A nanobody against a TetR regulatory protein

The target, regulatory protein TetR from Bacteroidota (possibly one domain of it): MTKSQKAILESAKALFWKYGLKKVTVEEICEQADVSKMTFYRRFVNKEHAAEEILEAILEDNLRRYSAIMDEKKPFPEKINEVLKLKHQESKNISKEFINEILTEDGSALSELVEKHTLKSYKVMIADFEKAKKEGWVRKDLKPEFIMDMLGVIRTKMQDEHFLKMFKSIDEAIMELSNFFFYGIFVKR

The starting binder, a 124-residue nanobody: QVQLVESGGGLVQPGGSLRLSCAASGFTVNDYSMGWFRQDPGKEREFVAALRQFTDKTAYADSVKGRFTISRDNAKNTLYLQMNNPKPEDTAVYYCARLELFVPNLRTGKPRYWGQGTQVTVSS

Co-folded model of the target and the binder:
């Protein structure tokens, strides 16, 4: 990856996260990255193509980091605490505008990417939870279909203005939902 | 590219049976809730049956419950509708559909992709 390509990706990510995809122009990305539009178009068809590549790389990296935590030789509650710290870090600096754009199921390539990643993450998480059930950490009565349903509820809440107004920032809302879910699945003492 | 191709339609006599098939490509059938819908000319498509992703849970329209059975074959990536004891009012174009990812209620799950449809005619 060239210096210019790296600068474009960093600029585009920062602008997309802060303002959403619709409000950002290729001209703005290029100006911030100190590169020409020709350099941008050599790599990307348009800003939507750039957003898709950036988001895909981030989503895959997030899943890879989650899986690495789950592969550690330690108690499941400690792994969950690490996952929650990771999720908090990943959720910072993301705007309501961009969250709404990536969560809206509108048939776009971006929404299809998020949908495919959600399915992939679900399958990985179910396997980890089934292992944790066998090890005595997760309630045996936790149903896999409830987990899929809860992912849908979380998506809906992240697009609900009344819900989001309860919190100062998007990351606070994400962490409230994540803490509620993850600490609600443990075996009662 | 998501494609759904229905087959198996045709003329059937009341009390007989017919099996509709929906060959899917571009996705894994088990990963999504799937449905069958039907349509009379000039009317909106109506729900017939649905099968929940990852499970054997089903839902049926009251008019077909006990007579029709939805199922899938993951090895063939194909959805089925077994139509037993069809009635003249079951005459319609039948559509296979892939529903949206999150479906709280199978009966009201929104189709995102449709097949071309297959005609079922039940003789009166």
């Amino acid at each position: 990856m060239t210096k210019s390509q790296k600068a474009i990706l960093e600029s585009a990510k920062a602008l997309f996260w802060k303002y959403g995809l619709k409000k950002v122009t290729v001209e703005e990305i290029c100006e911030q990255a100190d590169v020409s539009k020709m350099t941008f178009y050599r790599r990307f068809v348009n800003k939507e193509h750039a957003a898709e590549e950036i988001l895909e790389a981030i989503l895959e990296d997030n899943l890879r980091r989650y899986s690495a935590i789950m592969d550690e030789k330690k108690p499941f509650p400690e792994k969950i605490n690490e996952v929650l710290k990771l999720k908090h870090q990943e959720s910072k600096n993301i705007s309501k505008e961009f969250i709404n754009e990536i969560l809206t199921e509108d048939g776009s390539a971006l929404s299809e990417l998020v949908e495919k990643h959600t399915l992939k993450s679900y399958k990985v998480m179910i396997a980890d939870f089934e292992k944790a059930k066998k090890e005595g950490w997760v309630r045996k009565d936790l149903k896999p279909e409830f987990i899929m349903d809860m992912l849908g509820v979380i998506r809906t809440k992240m697009q609900d203005e009344h819900f989001l107004k309860m919190f100062k920032s998007i990351d606070e809302a994400i962490m409230e939902l994540s803490n509620f879910f993850f600490y609600g699945i443990f075996v009662k003492r | 590219q998501v494609q759904l191709v229905e087959s198996g339609g045709g003329l059937v006599q009341p009390g007989g049976s017919l099996r509709l098939s929906c060959a899917a490509s571009g996705f894994t059938v088990n990963d999504y809730s799937m449905g069958w819908f039907r349509q009379d000319p000039g009317k909106e498509r109506e729900f017939v049956a649905a099968l929940r992703q990852f499970t054997d849970k089903t839902a049926y329209a009251d008019s077909v419950k006990g007579r029709f059975t939805i199922s899938r074959d993951n090895a063939k990536n194909t959805l089925y509708l077994q139509m037993n004891n069809p009635k003249p009012e079951d005459t319609a174009v039948y559509y296979c559909a892939r529903l949206e990812l999150f479906v709280p209620n199978l009966r009201t799950g929104k189709p995102r992709y449709w097949g071309q449809g297959t005609q079922v005619t039940v003789s009166s």

The site is mostly helical. It includes the target's acidic E112 and E115, a largely nonpolar patch around T118, L119, Y122, M148 and L151, and a loop from E105 to G107. Both chains are numbered sequentially, without an antibody numbering scheme, and every swap is in the binder. All structures and effects on binding here are computed judgments of a modelled interface, not measurements.

Does L101A leave binding intact?

Prediction: No, it impairs binding severely. In the starting design, L101 in CDR3 rests against target E115, T118 and L119. With alanine, no reliable pose emerges, perhaps because a methyl group cannot cover that surface.

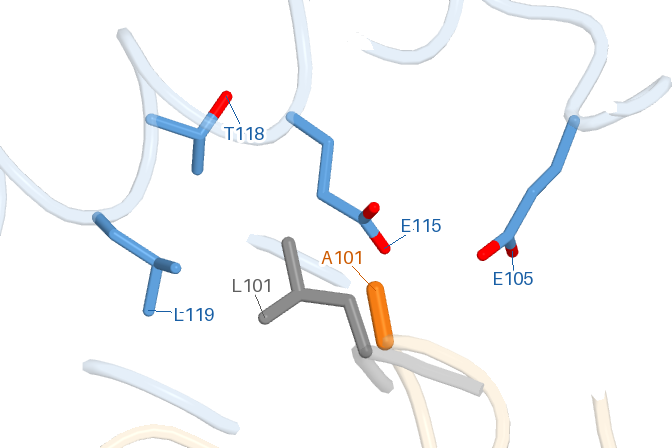
L101A overlaid on the earlier pose near target E115, T118 and L119, with the old side chain gray, the new one orange and target residues blue. Only one of the repeated predictions is pictured each time, with dashes for its possible hydrogen bonds; the discussion ignores those that don't recur across predictions.

True or false: the variant with L101R and Y113H binds about as well as the running best?

Prediction: False; it binds far worse, and its placement is uncertain. Arginine puts a charge where leucine lay against the target helix, while histidine replaces the CDR3 tyrosine that hydrogen-bonds to target E112. Either could be responsible.

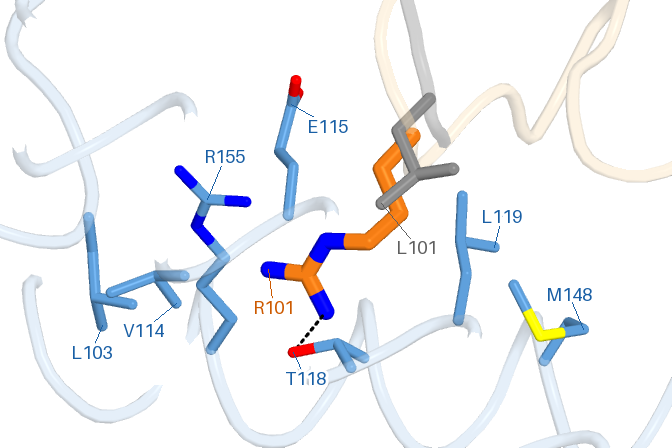
L101R with target E115, T118, L119 and R155.

Does combining T55D with F102Y raise, lower or preserve binding?

Prediction: It lowers it sharply, leaving no dependable pose. T55 in CDR2 has no lasting target contact, but F102 in CDR3 nestles among target T118, M148, L151, G152 and R155. A hydroxyl may suit that mostly nonpolar spot poorly, though the new aspartate could also contribute.

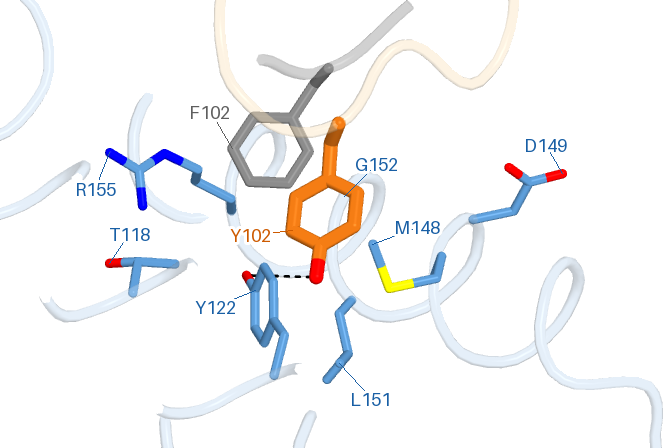
F102Y with target T118, M148, L151, G152 and R155.

Could you say whether L101Q with Y113R is a favourable change?

Prediction: Neutral, so the running best stays. Of leucine's three target partners, glutamine keeps only E115, while R113 turns the hydrogen bond with target E112 into a salt bridge. Binder R112 gains contact with target T104, and binder K57 loses its salt bridge to target E145. Gains and losses may cancel.

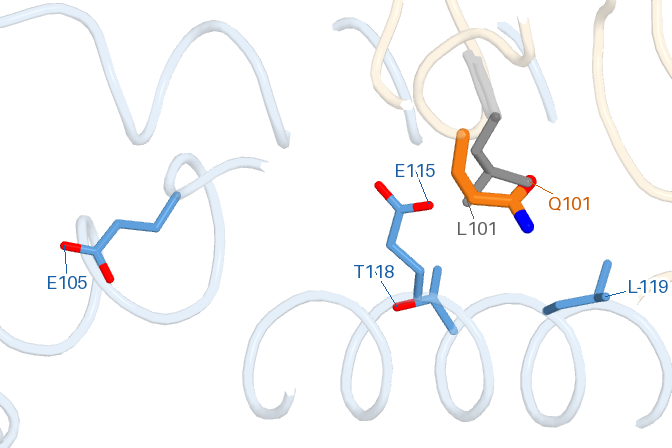
L101Q with target E115, T118 and L119.

Does binding survive K57S together with R98L?

Prediction: No, it weakens greatly, and the binder finds no clear position. K57 in CDR2 pairs with target E145, and R98 in CDR3 with target E112 and E115. Neither neutral replacement can form those salt bridges.

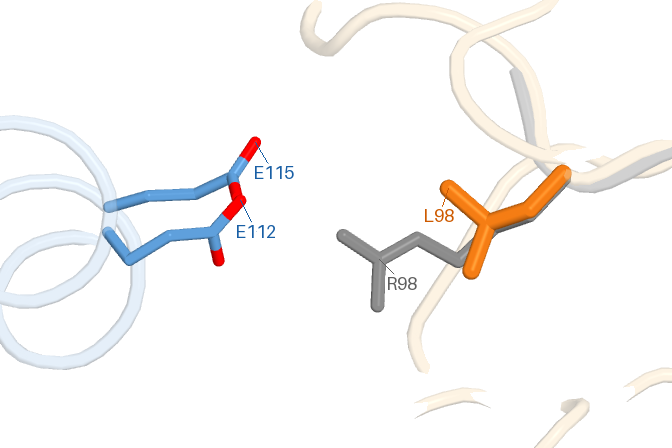
R98L overlaid on the earlier pose near target E112 and E115.

The variant with D31Q and L101E matches the running best: true or false?

Prediction: False; it binds much worse, without a trustworthy pose. D31 in CDR1 touches target L119 and forms a salt bridge with target K123. Glutamine removes that charge, while E101 brings an acid toward target E115. Both changes could hurt.

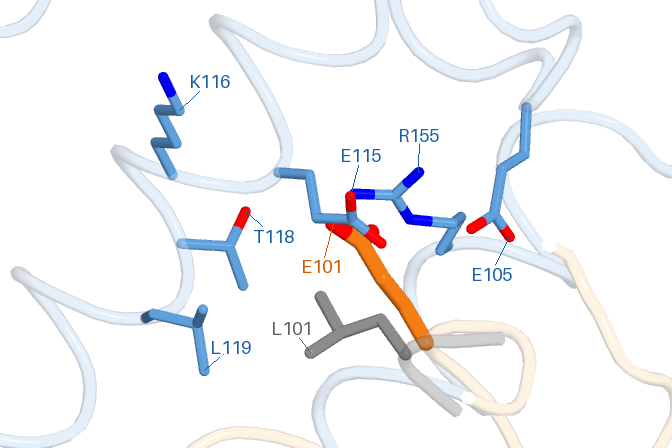
L101E overlaid on the earlier pose near target E115, T118 and L119.

Does R98Q raise, lower or preserve binding?

Prediction: It lowers it drastically, with no settled pose. Glutamine is polar but cannot replace arginine's salt bridges to target E112 and E115. This single swap suggests that the positive charge anchors the binder.

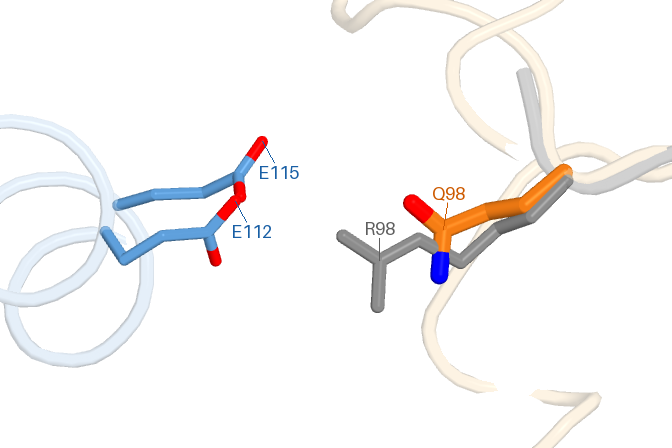
R98Q overlaid on the earlier pose near target E112 and E115.

Is Q53M a favourable change?

Prediction: Yes, and it becomes the running best. This CDR2 position touches target M148 both before and after. The partner is unchanged, so the gain plausibly comes from setting a nonpolar side chain, in place of an amide, against the target's methionine.

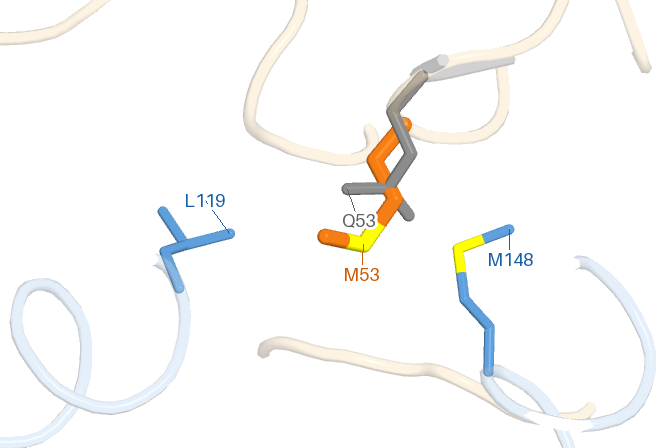
Q53M with target L119 and M148.

Does L101E alone leave binding intact?

Prediction: No, it impairs binding heavily, and no convincing pose remains. Leucine's contacts with target E115, T118 and L119 give way to a carboxylate that E115 probably repels. Similarly sized, uncharged glutamine was tolerated here, although alongside Y113R.

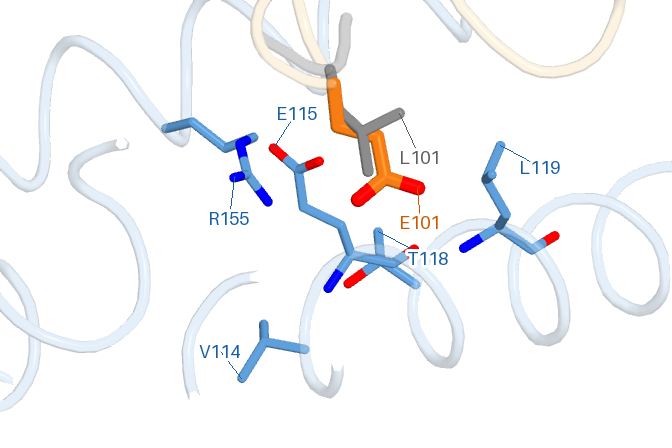
L101E overlaid on the earlier pose near target E115, T118, L119 and R155.

True or false: the variant with F54L and L101I binds about as well as the running best?

Prediction: False; it binds better, and both swaps are carried forward. In CDR2, F54 contacts target L119, Y122 and K123, whereas leucine meets only Y122. I101 keeps its predecessor's three partners, reaches target R155 and adds a backbone hydrogen bond to target E115. Branched isoleucine may seat the loop better, but neither swap is tested alone.

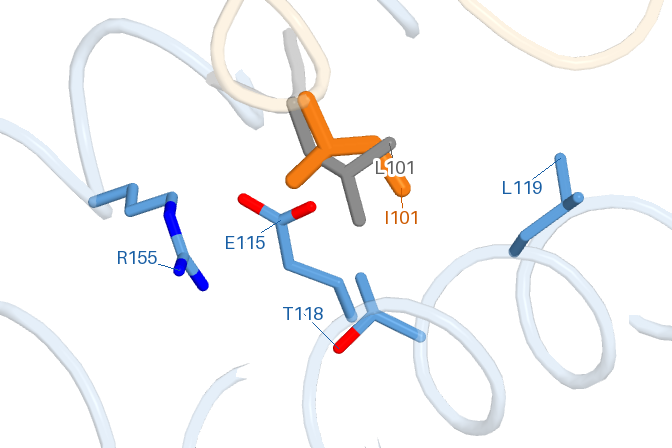
L101I with target E115, T118, L119 and R155.

Does F102L raise, lower or preserve binding?

Prediction: It raises it, giving a new running best. Phenylalanine by now touches target T118, Y122, M148 and L151; leucine retains just T118 and L151. Fewer contacts do not explain a gain, though a smaller nonpolar group may fit more comfortably.

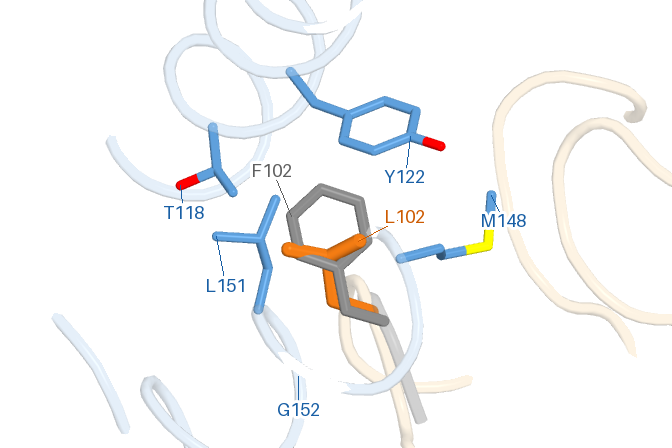
F102L with target T118, Y122, M148 and L151.

Would you call M34T with V103S a favourable change?

Prediction: Yes, and both are kept. Neither position 34 in CDR1 nor 103 in CDR3 holds a steady target contact before or after. Binder E100, however, gains a hydrogen bond to target Q159, so the effect may be indirect, through loop shape.

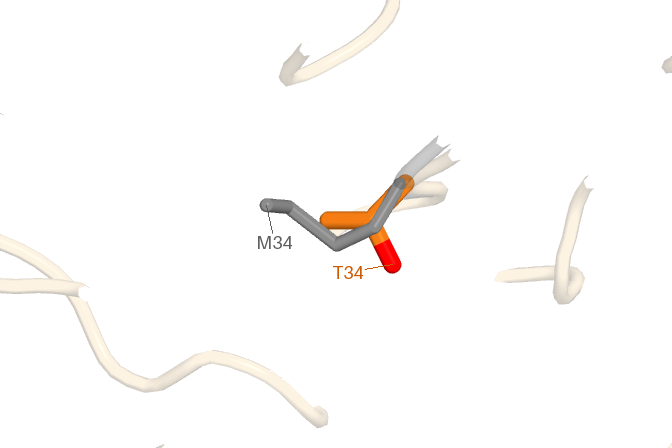
M34T, with no target residue near enough to be drawn.

Is binding intact after N30G and P104I?

Prediction: No, it is badly impaired, and the pose becomes uncertain. N30 in CDR1 makes no regular target contact, while P104 in CDR3 lies against target G152 and V153. Adding a glycine and removing a proline could each loosen a loop.

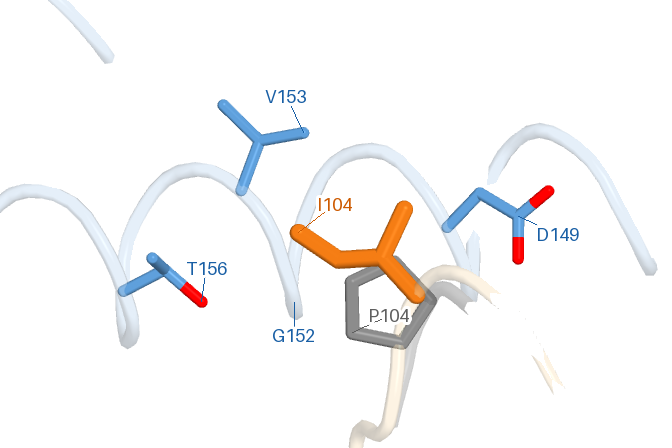
P104I with target G152, V153 and T156.

The variant with only P104I equals the running best: true or false?

Prediction: False; it binds worse. Isoleucine still touches target G152 and V153, and new contacts appear, including a salt bridge from binder R52 to target D149. The contacts do not account for the decline; proline's ring may help hold CDR3 in shape.

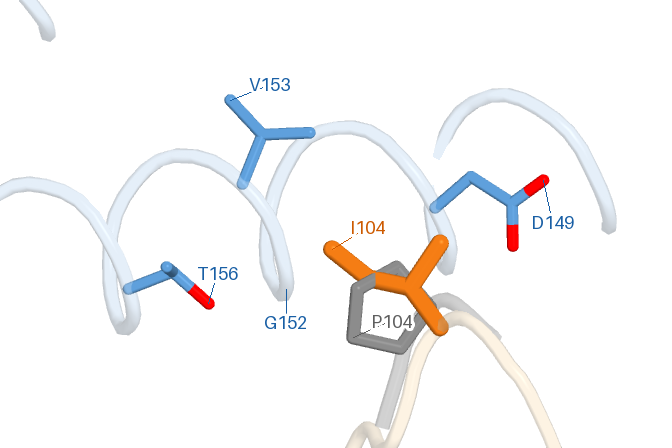
P104I with target D149, G152 and V153.

Does R112N raise, lower or preserve binding?

Prediction: It lowers it greatly. In CDR3, R112 hydrogen-bonds to target S111 and the backbone of target L103 and E105, and forms a salt bridge with target D106, despite lying near the like-charged target R155. Asparagine only touches D106 and hydrogen-bonds to target E115. It probably lacks the reach and charge to grip this loop, and the bridge from binder R52 to target D149, which appears again, does not compensate.

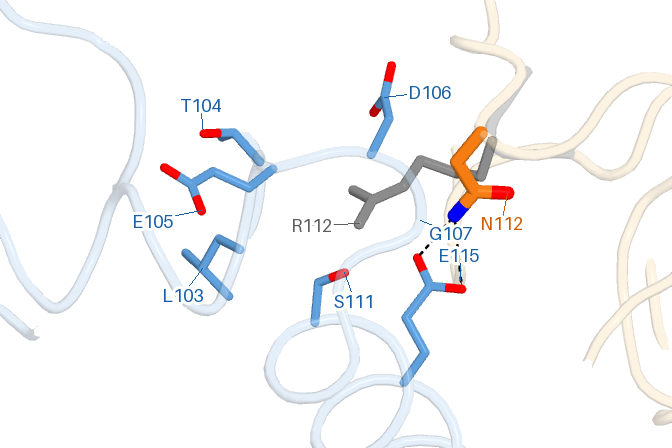
R112N with target L103, E105, D106, S111 and E115.

Is P104I with G109A favourable?

Prediction: No, strongly unfavourable. I104 adds target T156 to proline's partners G152 and V153, while CDR3 position 109 has no stable target contact either way. The drop exceeds that of P104I alone, hinting that the loop needs glycine's backbone freedom.

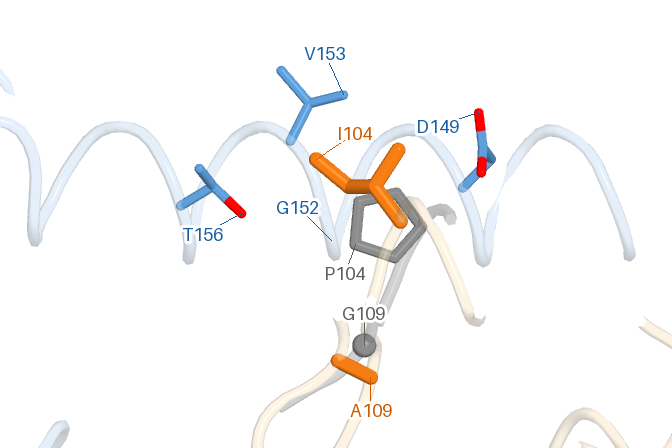
The P104I and G109A variant with target G152, V153 and T156.

Does R52K with P104I leave binding intact?

Prediction: No, it impairs binding. In CDR2, lysine keeps arginine's contact with target M148 and adds a salt bridge to target D149. I104 still meets target G152 and V153, and binder L102 now reaches G152. The result resembles P104I alone, so lysine offers no evident rescue.

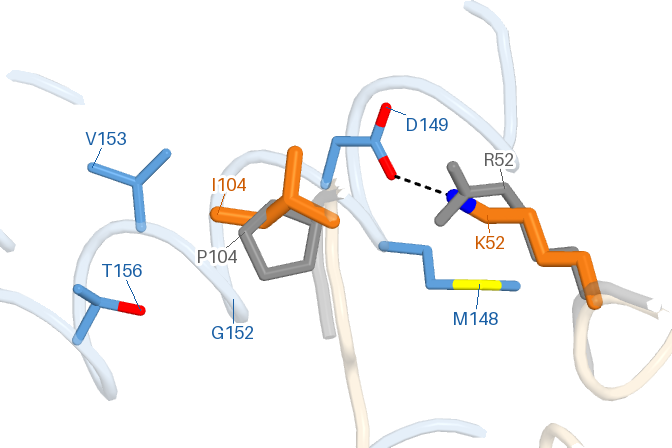
The R52K and P104I variant with target M148, D149, G152 and V153.

True or false: the variant with T55V and L102I binds about as well as the running best?

Prediction: False; it binds far worse. Valine loses threonine's faint contact with target M148, while I102 adds target Y122 and M148 to T118 and L151. Binder R52 pairs with target D149, but binder E100 loses its bonds to target R155 and Q159, and binder I101 loses R155 too. CDR3 may have shifted, though which swap is responsible is unclear.

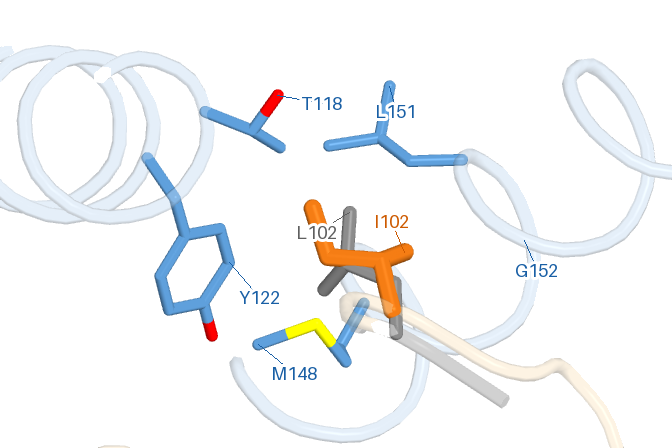
L102I with target T118, Y122, M148 and L151.

The best design overall carries M34T, Q53M, F54L, L101I, F102L and V103S. It has a confidently modelled interface and is predicted to bind far better than the start.

Its sequence: QVQLVESGGGLVQPGGSLRLSCAASGFTVNDYSTGWFRQDPGKEREFVAALRMLTDKTAYADSVKGRFTISRDNAKNTLYLQMNNPKPEDTAVYYCARLEILSPNLRTGKPRYWGQGTQVTVSS

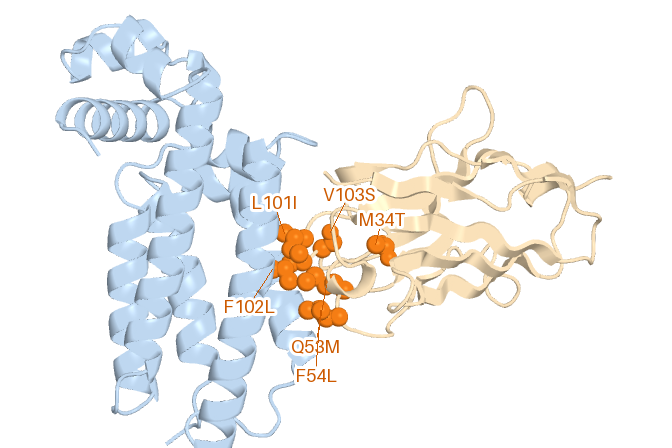
The final complex, with the target pale blue, the binder pale orange and side chains that differ from the start as orange spheres.

What does this target want from a binder?

The predictions favor a nonpolar centre: binder M53 against target M148, L54 against target Y122, K123 and M148, I101 along target E115 and T118, and L102 against target T118 and L151. Proline suits binder position 104, beside target G152 and V153.

Around that centre they favor complementary charges, especially binder R98 for target E112 and E115, and binder R112 for the target loop around D106. In the final model, binder K110 also pairs with target D106, binder D31 with target K123 and binder E100 with target R155, while binder Y113 hydrogen-bonds to target E112.

The predictions argue against alanine or a charge at binder position 101, neutral replacements at 98 and 112, and isoleucine at 104. Tyrosine and isoleucine at 102 are suspect, though each is tried only in a pair. Extra contacts alone are a poor guide: the salt bridge to target D149 arises only in variants predicted to bind worse.